Interviewer: The starting design is an antibody Fv against a bacterial thioredoxin fold domain-containing protein.

The target sequence: MQSSDKLIIVKFVAPHCGSCITLKPVLEQLATEYADRLHLVEIDIVEETEMAIELGIRNAPTVVLFKQQQELARIAGLKPKKQYLEMVQQAL

The starting design: VH: QVQLVQSGAEVKKPGASVKVSCKASGYTLTDHFVHWVRQAPGQGLEWIGEFVPKYDVTNYNEKFKSKATMTVDTSTNTAYMELSSLRSEDTAVYYCASRNIYLATGGMQYWGQGTLVTVSS VL: DIQMTQSPSSLSASVGDRVTITCSASSSDVIFYWYQQKPGKAPKLLIYDADTLQSGVPSRFSGSGSGTDYTFTISSLQPEDIATYYCQQELDDPTTFGQGTKVEIK

This is the structural model for those sequences.
């Protein structure tokens, strides 16, 4: 799969996370709006514990923005839609 | 007119079940999270759980997981909560509430008028 | 569960007074909401995201705070503001409410 120029939003989630459910439609809407330039990935921190520790993921949900394997920004916890939109727009 | 209208008050005996309805008008529940909240007489608010119709996903407060069953009928735009094995301590006003799914931090925007469920022998 | 400590449990004030209610969460960086519940009525959302007024809510209501400590203010109490006020957190399941603050007119 080739998408070297796309932004990648990684949504770190946990089991039984109400805030993760709350955030889901917000991020899906953003990914749809910017489909040619943005890819959404969801990672369960229980299943990917080593990655979560290496990235310093302390709570769910945490959203991390990558481009070409480099972290550009992150938002820990549930925040207003505007913050996610601004984070993405700034990196496009 | 945007509103949530709940079914009428119920009187039940211990051990019975009750099903409370919550019909939305002026908007589609599929675009909302549906919450259920109870308030015992003279007490504060206690969250029972939420249903997300778009994803057909429920998220219960662990305290209520074996007590409550939440569903939504999208064809009638009506949410339901069934309470089983009723006890006197389940006597409360039960509210439905909703929040637009595209507002991450919008709170419970709309509330039903409440349904009093009284459990007495 | 995140515990919410709301203070005071009740207060009496005169029309025109500034009223302040506080709420502390046992965990930091929660999302905070404030609700008004008049006697015999459903709760009504006043403030979301700690400090943002819901559409149609009078500007005498405001909220502030961050971390664990949050404040709700009525700048000039009106007779129609007689109610119980609740804070709510949203971060961990279950979402929880403060125990409420009953506001009365002297």
């Amino acid at each position: 799969m080739q998408s070297s120029d796309k932004l990648i939003i990684v949504k770190f989630v946990a089991p039984h996370c109400g805030s993760c459910i709350t955030l889901k439609p917000v991020l899906e809407q953003l990914a749809t709006e910017y489909a040619d330039r943005l890819h959404l990935v969801e990672i369960d921190i229980v299943e990917e514990t080593e990655m979560a520790i290496e990235l310093g993921i302390r709570n769910a949900p945490t959203v991390v923005l990558f481009k070409q394997q480099q972290e550009l920004a992150r938002i820990a916890g549930l925040k207003p839609k505007k913050q996610y939109l601004e984070m993405v727009q700034q990196a496009l | 007119q945007v509103q949530l209208v709940q079914s009428g008050a119920e009187v039940k005996k211990p051990g019975a079940s009750v099903k409370v309805s919550c019909k939305a008008s002026g908007y589609t529940l599929t675009d909302h999270f549906v919450h259920w909240v109870r308030q015992a007489p003279g007490q504060g608010l206690e969250w029972i759980g939420e249903f997300v119709p778009k994803y057909d996903v429920t998220n219960y407060n662990e305290k209520f997981k074996s007590k409550a069953t939440m569903t939504v009928d999208t064809s009638t735009n009506t949410a339901y909560m069934e309470l089983s094995s009723l006890r006197s301590e389940d006597t409360a006003v039960y509210y439905c509430a909703s929040r637009n799914i595209y507002l991450a931090t919008g709170g419970m925007q709309y509330w039903g008028q409440g349904t009093l469920v009284t459990v007495s022998s | 569960d995140i515990q919410m400590t709301q203070s005071p449990s009740s207060l009496s004030a005169s029309v025109g007074d500034r009223v302040t209610i506080t709420c502390s969460a046992s965990s930091s960086d929660v999302i905070f909401y404030w609700y008004q519940q008049k006697p015999g009525k459903a709760p009504k959302l006043l403030i979301y995201d700690a400090d943002t007024l819901q559409s149609g809510v009078p500007s005498r209501f405001s909220g502030s705070g961050s971390g664990t400590d949050y404040t709700f203010t009525i700048s000039s109490l009106q007779p129609e503001d007689i109610a119980t006020y609740y804070c709510q957190q949203e971060l961990d399941d279950p979402t929880t409410f403060g125990q409420g603050t009953k506001v009365e007119i002297k």

With residues numbered sequentially along each chain, how does the antibody sit?

Designer: The structures and binding effects here all come from models, and none is an experimental finding. Heavy Phe33, Val52 and Asn59 gather around target Ile21, while heavy Tyr55, Ile101 and Tyr102 cover target Pro25. Heavy Arg99 and light Glu90 both hydrogen-bond to target Thr22. Heavy Ala104 and Thr105, with light Ile31 and Asp49, lie against the target loop from Leu78 to Pro80.

Interviewer: What does heavy Arg99→Glu + heavy Leu103→Met do?

Designer: The predicted effect is positive, and this variant becomes the incumbent, the design that further swaps build on. Heavy position 99 loses its hydrogen bond to target Thr22, and heavy 103 goes from grazing Thr22 to grazing target Lys81. Heavy Tyr102 gains a backbone hydrogen bond to that lysine, and light Ile31 reaches target Pro80. Those gains may outweigh the loss, but neither swap can be credited alone.

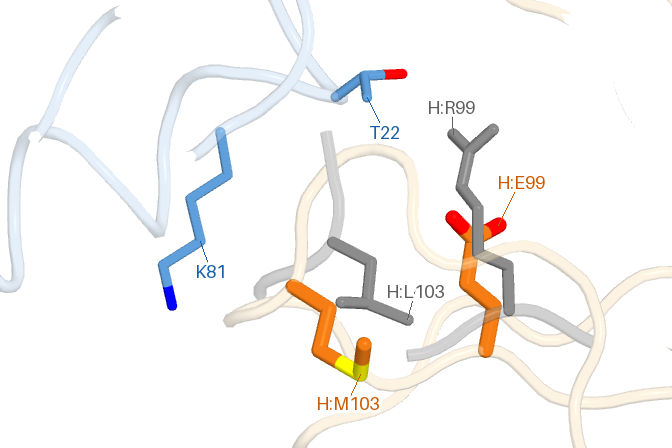
Heavy Arg99→Glu + heavy Leu103→Met, with old side chains in gray, new ones in orange, and target Thr22 and Lys81 in blue. In every panel, a dashed line is a polar contact in that particular model; the discussion ignores those that don't recur across predictions.

Interviewer: What about heavy Tyr102→Gln?

Designer: Its predicted effect is strongly negative. This CDR-H3 tyrosine rests on target Pro25 and Gln29, and with glutamine the antibody has no reliable placement. Aromatic rings sit well against proline, which a flexible amide probably cannot imitate.

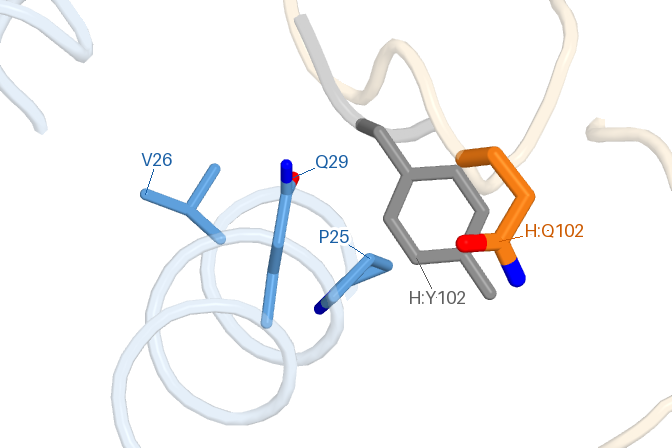
Heavy Tyr102→Gln beside target Pro25, Val26 and Gln29.

Interviewer: And heavy Val52→Leu, in CDR-H2?

Designer: The prediction is negative. Valine just brushes target Ile21. Leucine brushes target Pro25 too, and heavy Asn59 settles against Ile21, so the contacts don't explain the decline.

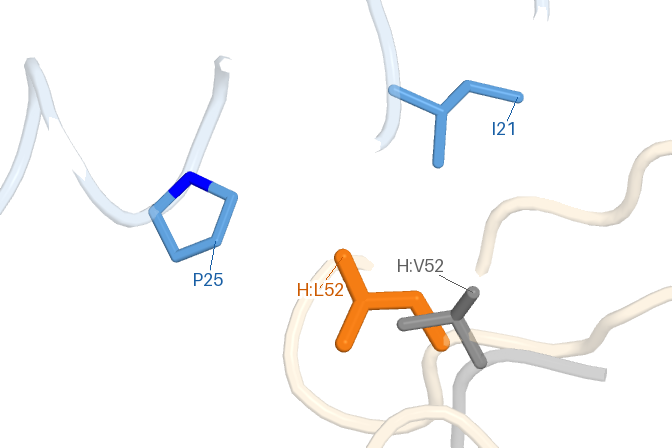
Heavy Val52→Leu with target Ile21 and Pro25.

Interviewer: How does heavy Met103→Tyr + light Leu91→Phe fare?

Designer: It comes out strongly negative. The original residues only skim target Lys81 and Ser19, respectively, and the variant cannot be placed with confidence. The rings may be too bulky for these positions, though either could be responsible.

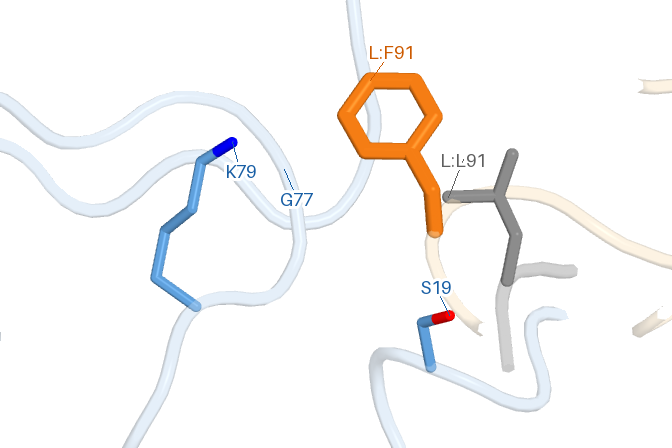
Light Leu91→Phe near target Ser19, Gly77 and Lys79.

Interviewer: What happens with heavy Ala104→Ile + light Asp92→Gly?

Designer: A large negative effect is predicted, with no dependable pose. Heavy Ala104 lies close to target Thr22, Val26 and Lys81, where a branched side chain may not fit. Light Asp92 has no lasting target contact, but glycine could loosen its loop, CDR-L3.

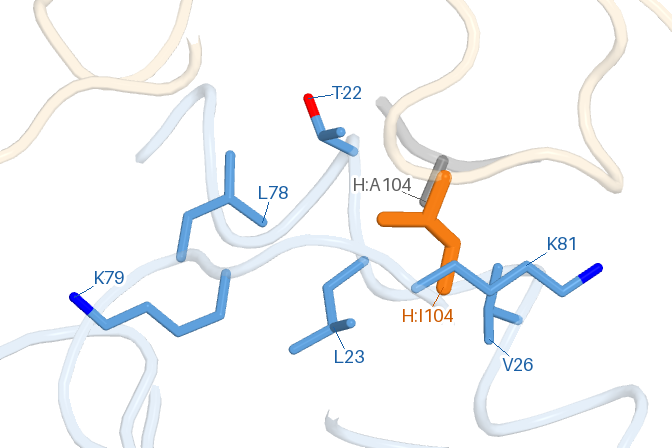
Heavy Ala104→Ile, overlaid on the earlier pose, among target Thr22, Val26, Leu78 and Lys81.

Interviewer: And heavy Tyr102→Ala?

Designer: The predicted effect is strongly negative, and the pose becomes uncertain. A methyl group can hardly cover target Pro25 and Gln29 as the ring does. Since both a small side chain and a longer polar one fare badly, I infer that the tyrosine's broad surface matters.

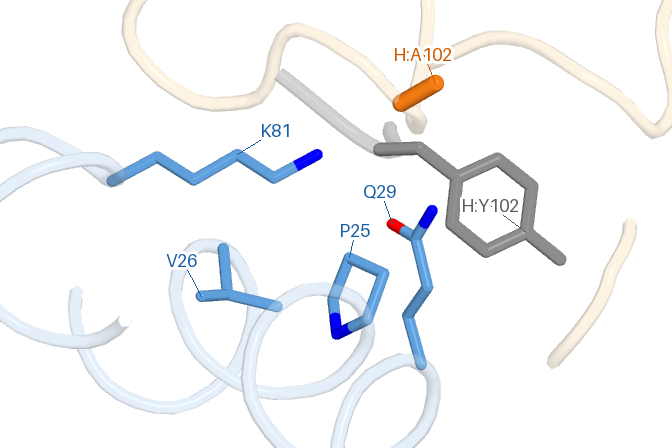
Heavy Tyr102→Ala with target Pro25, Val26, Gln29 and Lys81.

Interviewer: What does light Asp51→Ser do in CDR-L2?

Designer: It has a negative predicted effect. Neither residue keeps a contact with the target, so there is no direct explanation. Removing an acid near target Lys82 might cost some longer-range attraction.

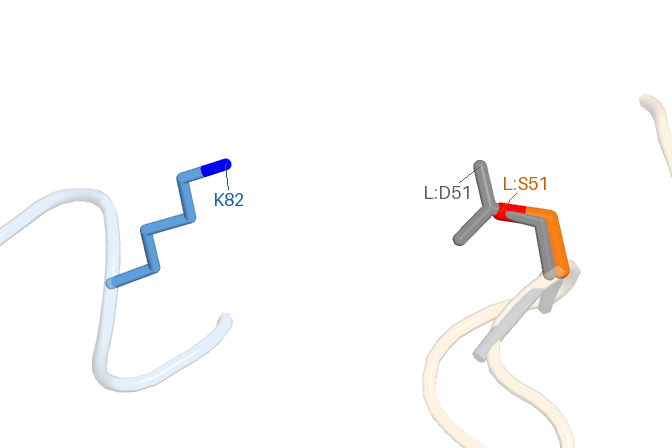
Light Asp51→Ser near target Lys82.

Interviewer: How about heavy Tyr102→Phe + heavy Thr105→Asp + light Leu91→Asn?

Designer: Together they are strongly negative in the prediction, leaving no trustworthy pose. Phenylalanine keeps the ring that meets target Pro25 but drops the hydroxyl. Aspartate puts a charge where threonine touches the hydrophobic target Leu78, and asparagine replaces a leucine that skims target Ser19. We can't tell whether phenylalanine alone would be tolerated.

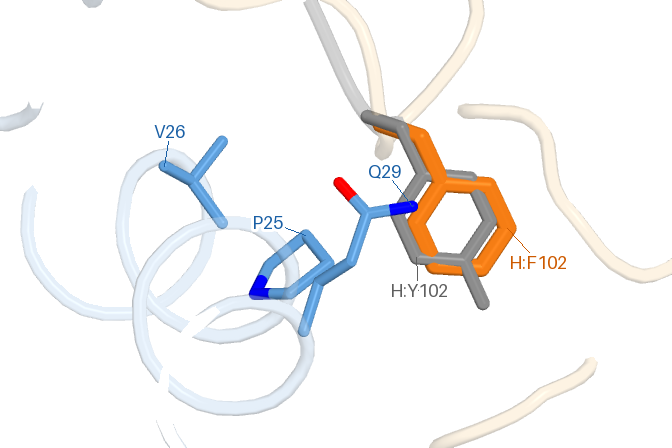
Heavy Tyr102→Phe, overlaid on the earlier pose, beside target Pro25, Val26 and Gln29.

Interviewer: What comes of heavy Tyr55→Asp + heavy Thr105→Tyr?

Designer: The predicted effect is about neutral, so the incumbent stays. Heavy Tyr105 spreads beyond target Leu78 to Thr22, Leu23, Val26, Pro80 and Lys81, and hydrogen-bonds to the target Lys79 backbone. Heavy position 55, however, gives up target Lys24, Pro25 and a hydrogen bond to Glu28 in exchange for Ile21. The antibody shifts toward target His16, and heavy Ile101 and Tyr102 lose their packing against target Pro25. Gains and losses seem to cancel.

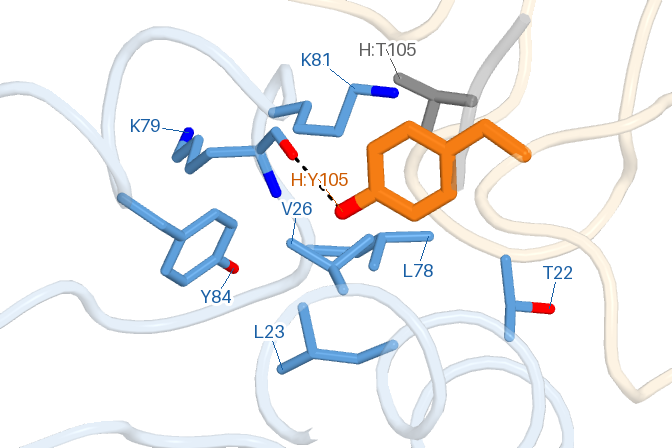
Heavy Thr105→Tyr among target Thr22, Leu23, Val26, Leu78, Lys79 and Lys81.

Interviewer: And heavy Ala104→Gly?

Designer: Here the predicted effect is positive, giving a new incumbent. Alanine lightly touches target Thr22, Val26 and Lys81, and glycine keeps only the first two. No added contact accounts for the gain. Perhaps losing the methyl relieves crowding or lets CDR-H3 bend more comfortably.

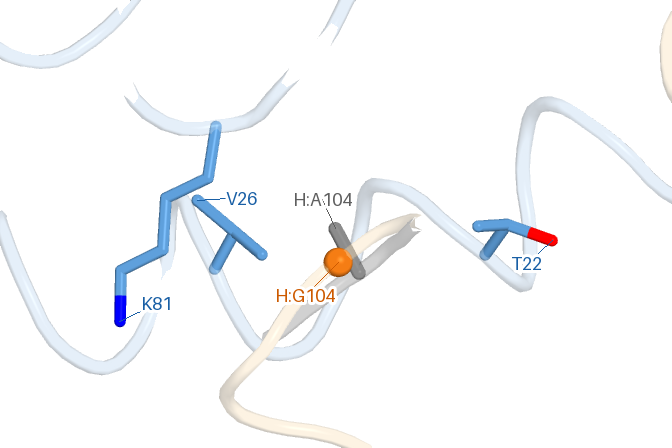
Heavy Ala104→Gly with target Thr22, Val26 and Lys81.

Interviewer: What about heavy Thr58→Ile + heavy Thr105→Glu + light Glu90→Arg?

Designer: The prediction is essentially unchanged, and the swaps are not kept. Heavy position 58 has no steady contact either way. Heavy 105 trades target Leu78 for Thr22, Pro80 and Lys81, hydrogen-bonding to that lysine's backbone. Light 90 also leaves target Leu78 but still bonds to Thr22, whose hydroxyl can both donate and accept. As the pose shifts, heavy Tyr55 moves from target Lys24 and Pro25 to Ile21.

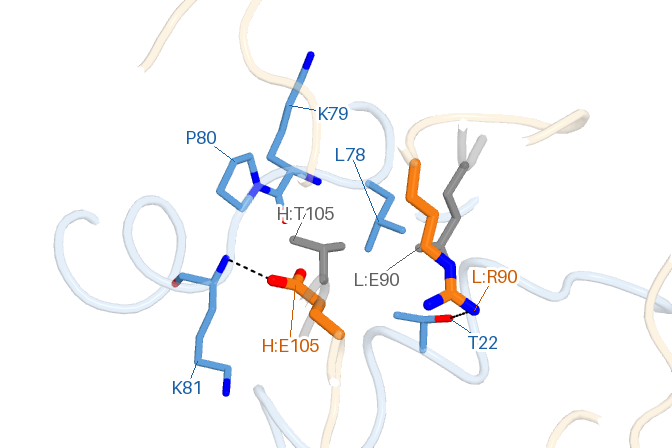
Heavy Thr105→Glu + light Glu90→Arg with target Thr22 and Leu78 through Lys81.

Interviewer: How does heavy Glu99→Arg + light Phe32→Leu + light Glu90→Arg fare?

Designer: Its predicted effect is positive, and it takes over as the incumbent. The restored heavy Arg99 regains its hydrogen bond to target Thr22. Light Arg90 bonds there too, without the glutamate's contact on target Leu78, while light position 32 has no steady contact before or after. The pose shifts: heavy Tyr55 leaves target Lys24 and Pro25 to join heavy Val52 on target Ile21, and heavy Val57 meets target His16. The arginines may work well as a pair, but no swap is isolated.

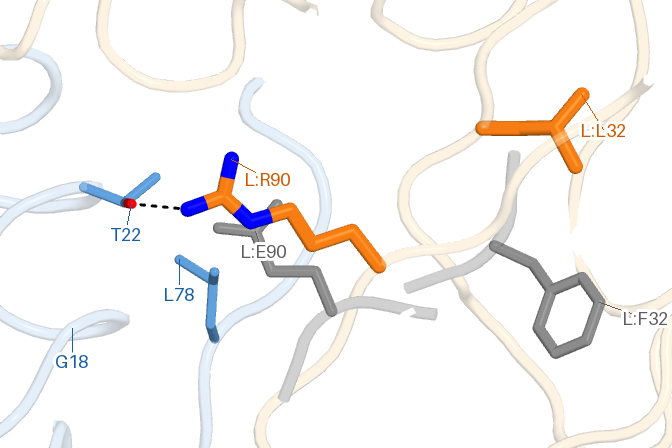
Light Glu90→Arg + light Phe32→Leu with target Gly18, Thr22 and Leu78.

Interviewer: And heavy Asp56→Ser?

Designer: The predicted effect is roughly neutral, and aspartate stays. Either residue only grazes target His16, suggesting that this charge contributes little.

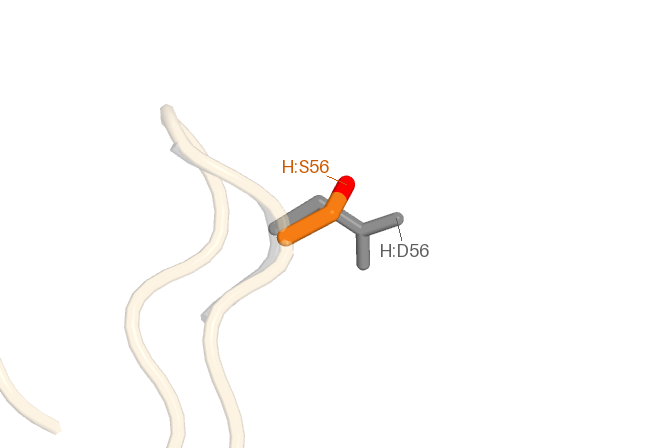
Heavy Asp56→Ser, with no target residue close enough to be drawn.

Interviewer: What does heavy Tyr55→Trp do?

Designer: That swap is negative in the prediction. Tyrosine lies on target Ile21, whereas tryptophan lies on Lys24 and Pro25 in a shifted pose. Heavy Ile101 and Tyr102 recover their packing against target Pro25, but heavy Val52 and Val57 come off target Ile21, and the latter also loses target His16. The larger ring appears to break up a more useful hydrophobic cluster.

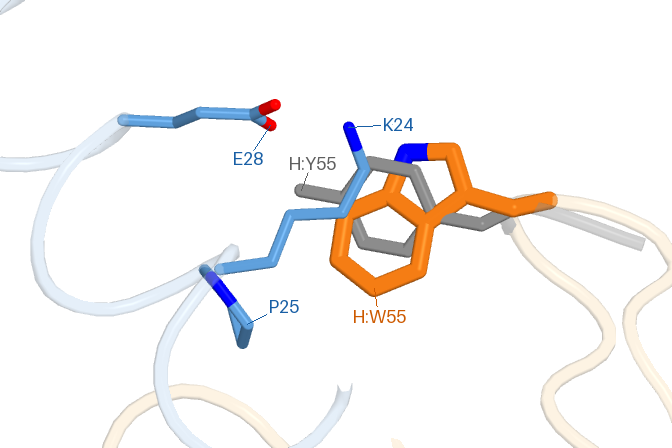
Heavy Tyr55→Trp, with the old binder overlaid on the new pose, beside target Lys24, Pro25 and Glu28.

Interviewer: How about heavy Tyr102→Asn + heavy Gly104→Ser + light Asp49→Pro?

Designer: The predicted effect is strongly negative, and no convincing pose emerges. The old contacts are all faint: heavy Tyr102 with target Pro25, heavy Gly104 with target Thr22, Pro25 and Val26, and light Asp49 with target Lys81. They explain little, though removing a glycine or introducing a proline could reshape the loops.

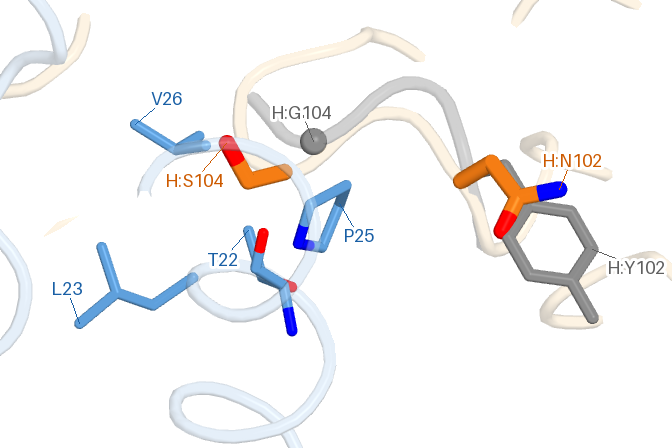
Heavy Gly104→Ser + heavy Tyr102→Asn, overlaid on the earlier pose, near target Thr22, Leu23, Pro25 and Val26.

Interviewer: What happens with heavy Val52→Ile + light Asp49→Lys + light Asp51→Leu?

Designer: A large negative effect is predicted, with the placement unresolved. In the incumbent, heavy Val52 rests on target Ile21, light Asp49 skims target Lys81, and light Asp51 forms a salt bridge with target Lys82. Removing both acids and facing those lysines with another is plausibly costly, though the bulkier isoleucine may contribute.

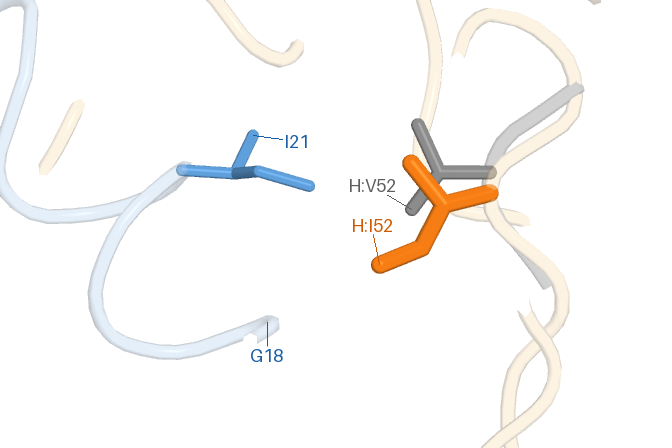
Heavy Val52→Ile, overlaid on the earlier pose, beside target Gly18 and Ile21.

Interviewer: And heavy Met103→Tyr + heavy Thr105→Glu?

Designer: The pair has a negative predicted effect. Tyrosine brushes target Lys81, where methionine has no steady contact. Glutamate replaces threonine's faint contacts with packing against target Pro80 and a hydrogen bond to the Lys81 backbone. But the pose shifts, taking heavy Val52 and Tyr55 off target Ile21 and heavy Val57 off target His16. As with the tryptophan, disturbing that cluster seems to outweigh the gains.

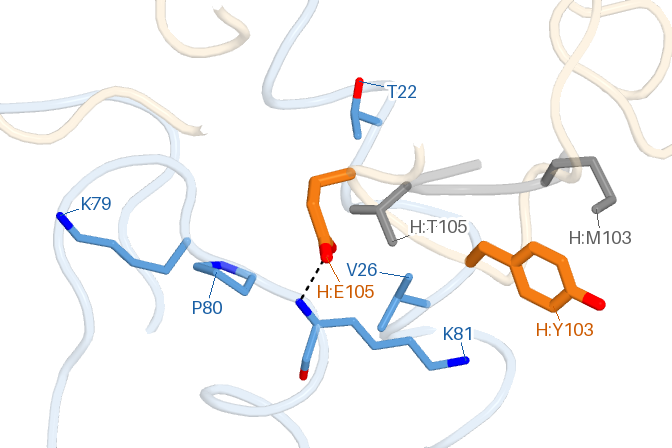
Heavy Met103→Tyr + heavy Thr105→Glu with target Thr22, Val26, Pro80 and Lys81.

Interviewer: What about heavy Tyr102→Ile + heavy Gly104→Tyr?

Designer: The prediction is strongly negative, without a reliable pose. Both original residues lightly touch target Pro25, and the glycine also borders target Thr22 and Val26. A ring may not fit there, but losing heavy Tyr102 could be enough by itself.

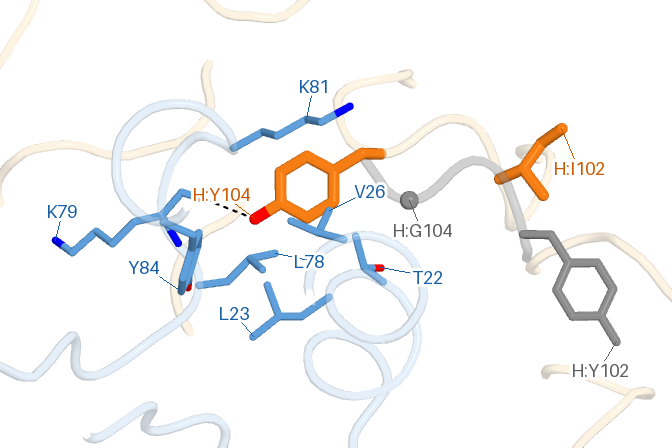
Heavy Gly104→Tyr + heavy Tyr102→Ile among target Thr22, Val26, Leu78 and Lys81.

Interviewer: Which design is best overall?

Designer: The incumbent, which differs from the start by heavy Leu103→Met + heavy Ala104→Gly + light Phe32→Leu + light Glu90→Arg. The overall predicted effect is strongly positive, with moderate confidence in the modelled interface.

Its sequence: VH: QVQLVQSGAEVKKPGASVKVSCKASGYTLTDHFVHWVRQAPGQGLEWIGEFVPKYDVTNYNEKFKSKATMTVDTSTNTAYMELSSLRSEDTAVYYCASRNIYMGTGGMQYWGQGTLVTVSS VL: DIQMTQSPSSLSASVGDRVTITCSASSSDVILYWYQQKPGKAPKLLIYDADTLQSGVPSRFSGSGSGTDYTFTISSLQPEDIATYYCQQRLDDPTTFGQGTKVEIK

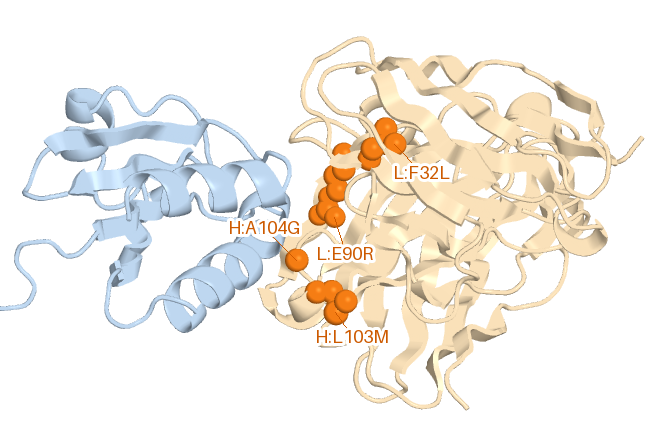
The whole final complex, with the target pale blue, the binder pale orange, and side chains that differ from the start as orange spheres.

Interviewer: So what does this target want from a binder?

Designer: The predictions favor hydrophobic cover for target Ile21, supplied by heavy Phe33, Val52, Tyr55, Val57 and Ile101. They favor hydrogen-bond partners for target Thr22, here heavy Arg99 and light Arg90. Light Ile31 lies along the target loop from Leu78 to Pro80, accompanied by two acids: light Asp92 bonds to target Ser19 and the Leu78 backbone, and light Asp51 pairs with target Lys82. In CDR-H3, they prefer glycine at heavy 104 and tyrosine at heavy 102, even though both end up touching the target only lightly.

They argue against replacing that tyrosine, enlarging heavy 52, 55 or 104, or removing the acids near the target's lysines, although some of that evidence comes from combined swaps. They also suggest that new contacts elsewhere are a poor trade when they pull the antibody away from target Ile21 and His16.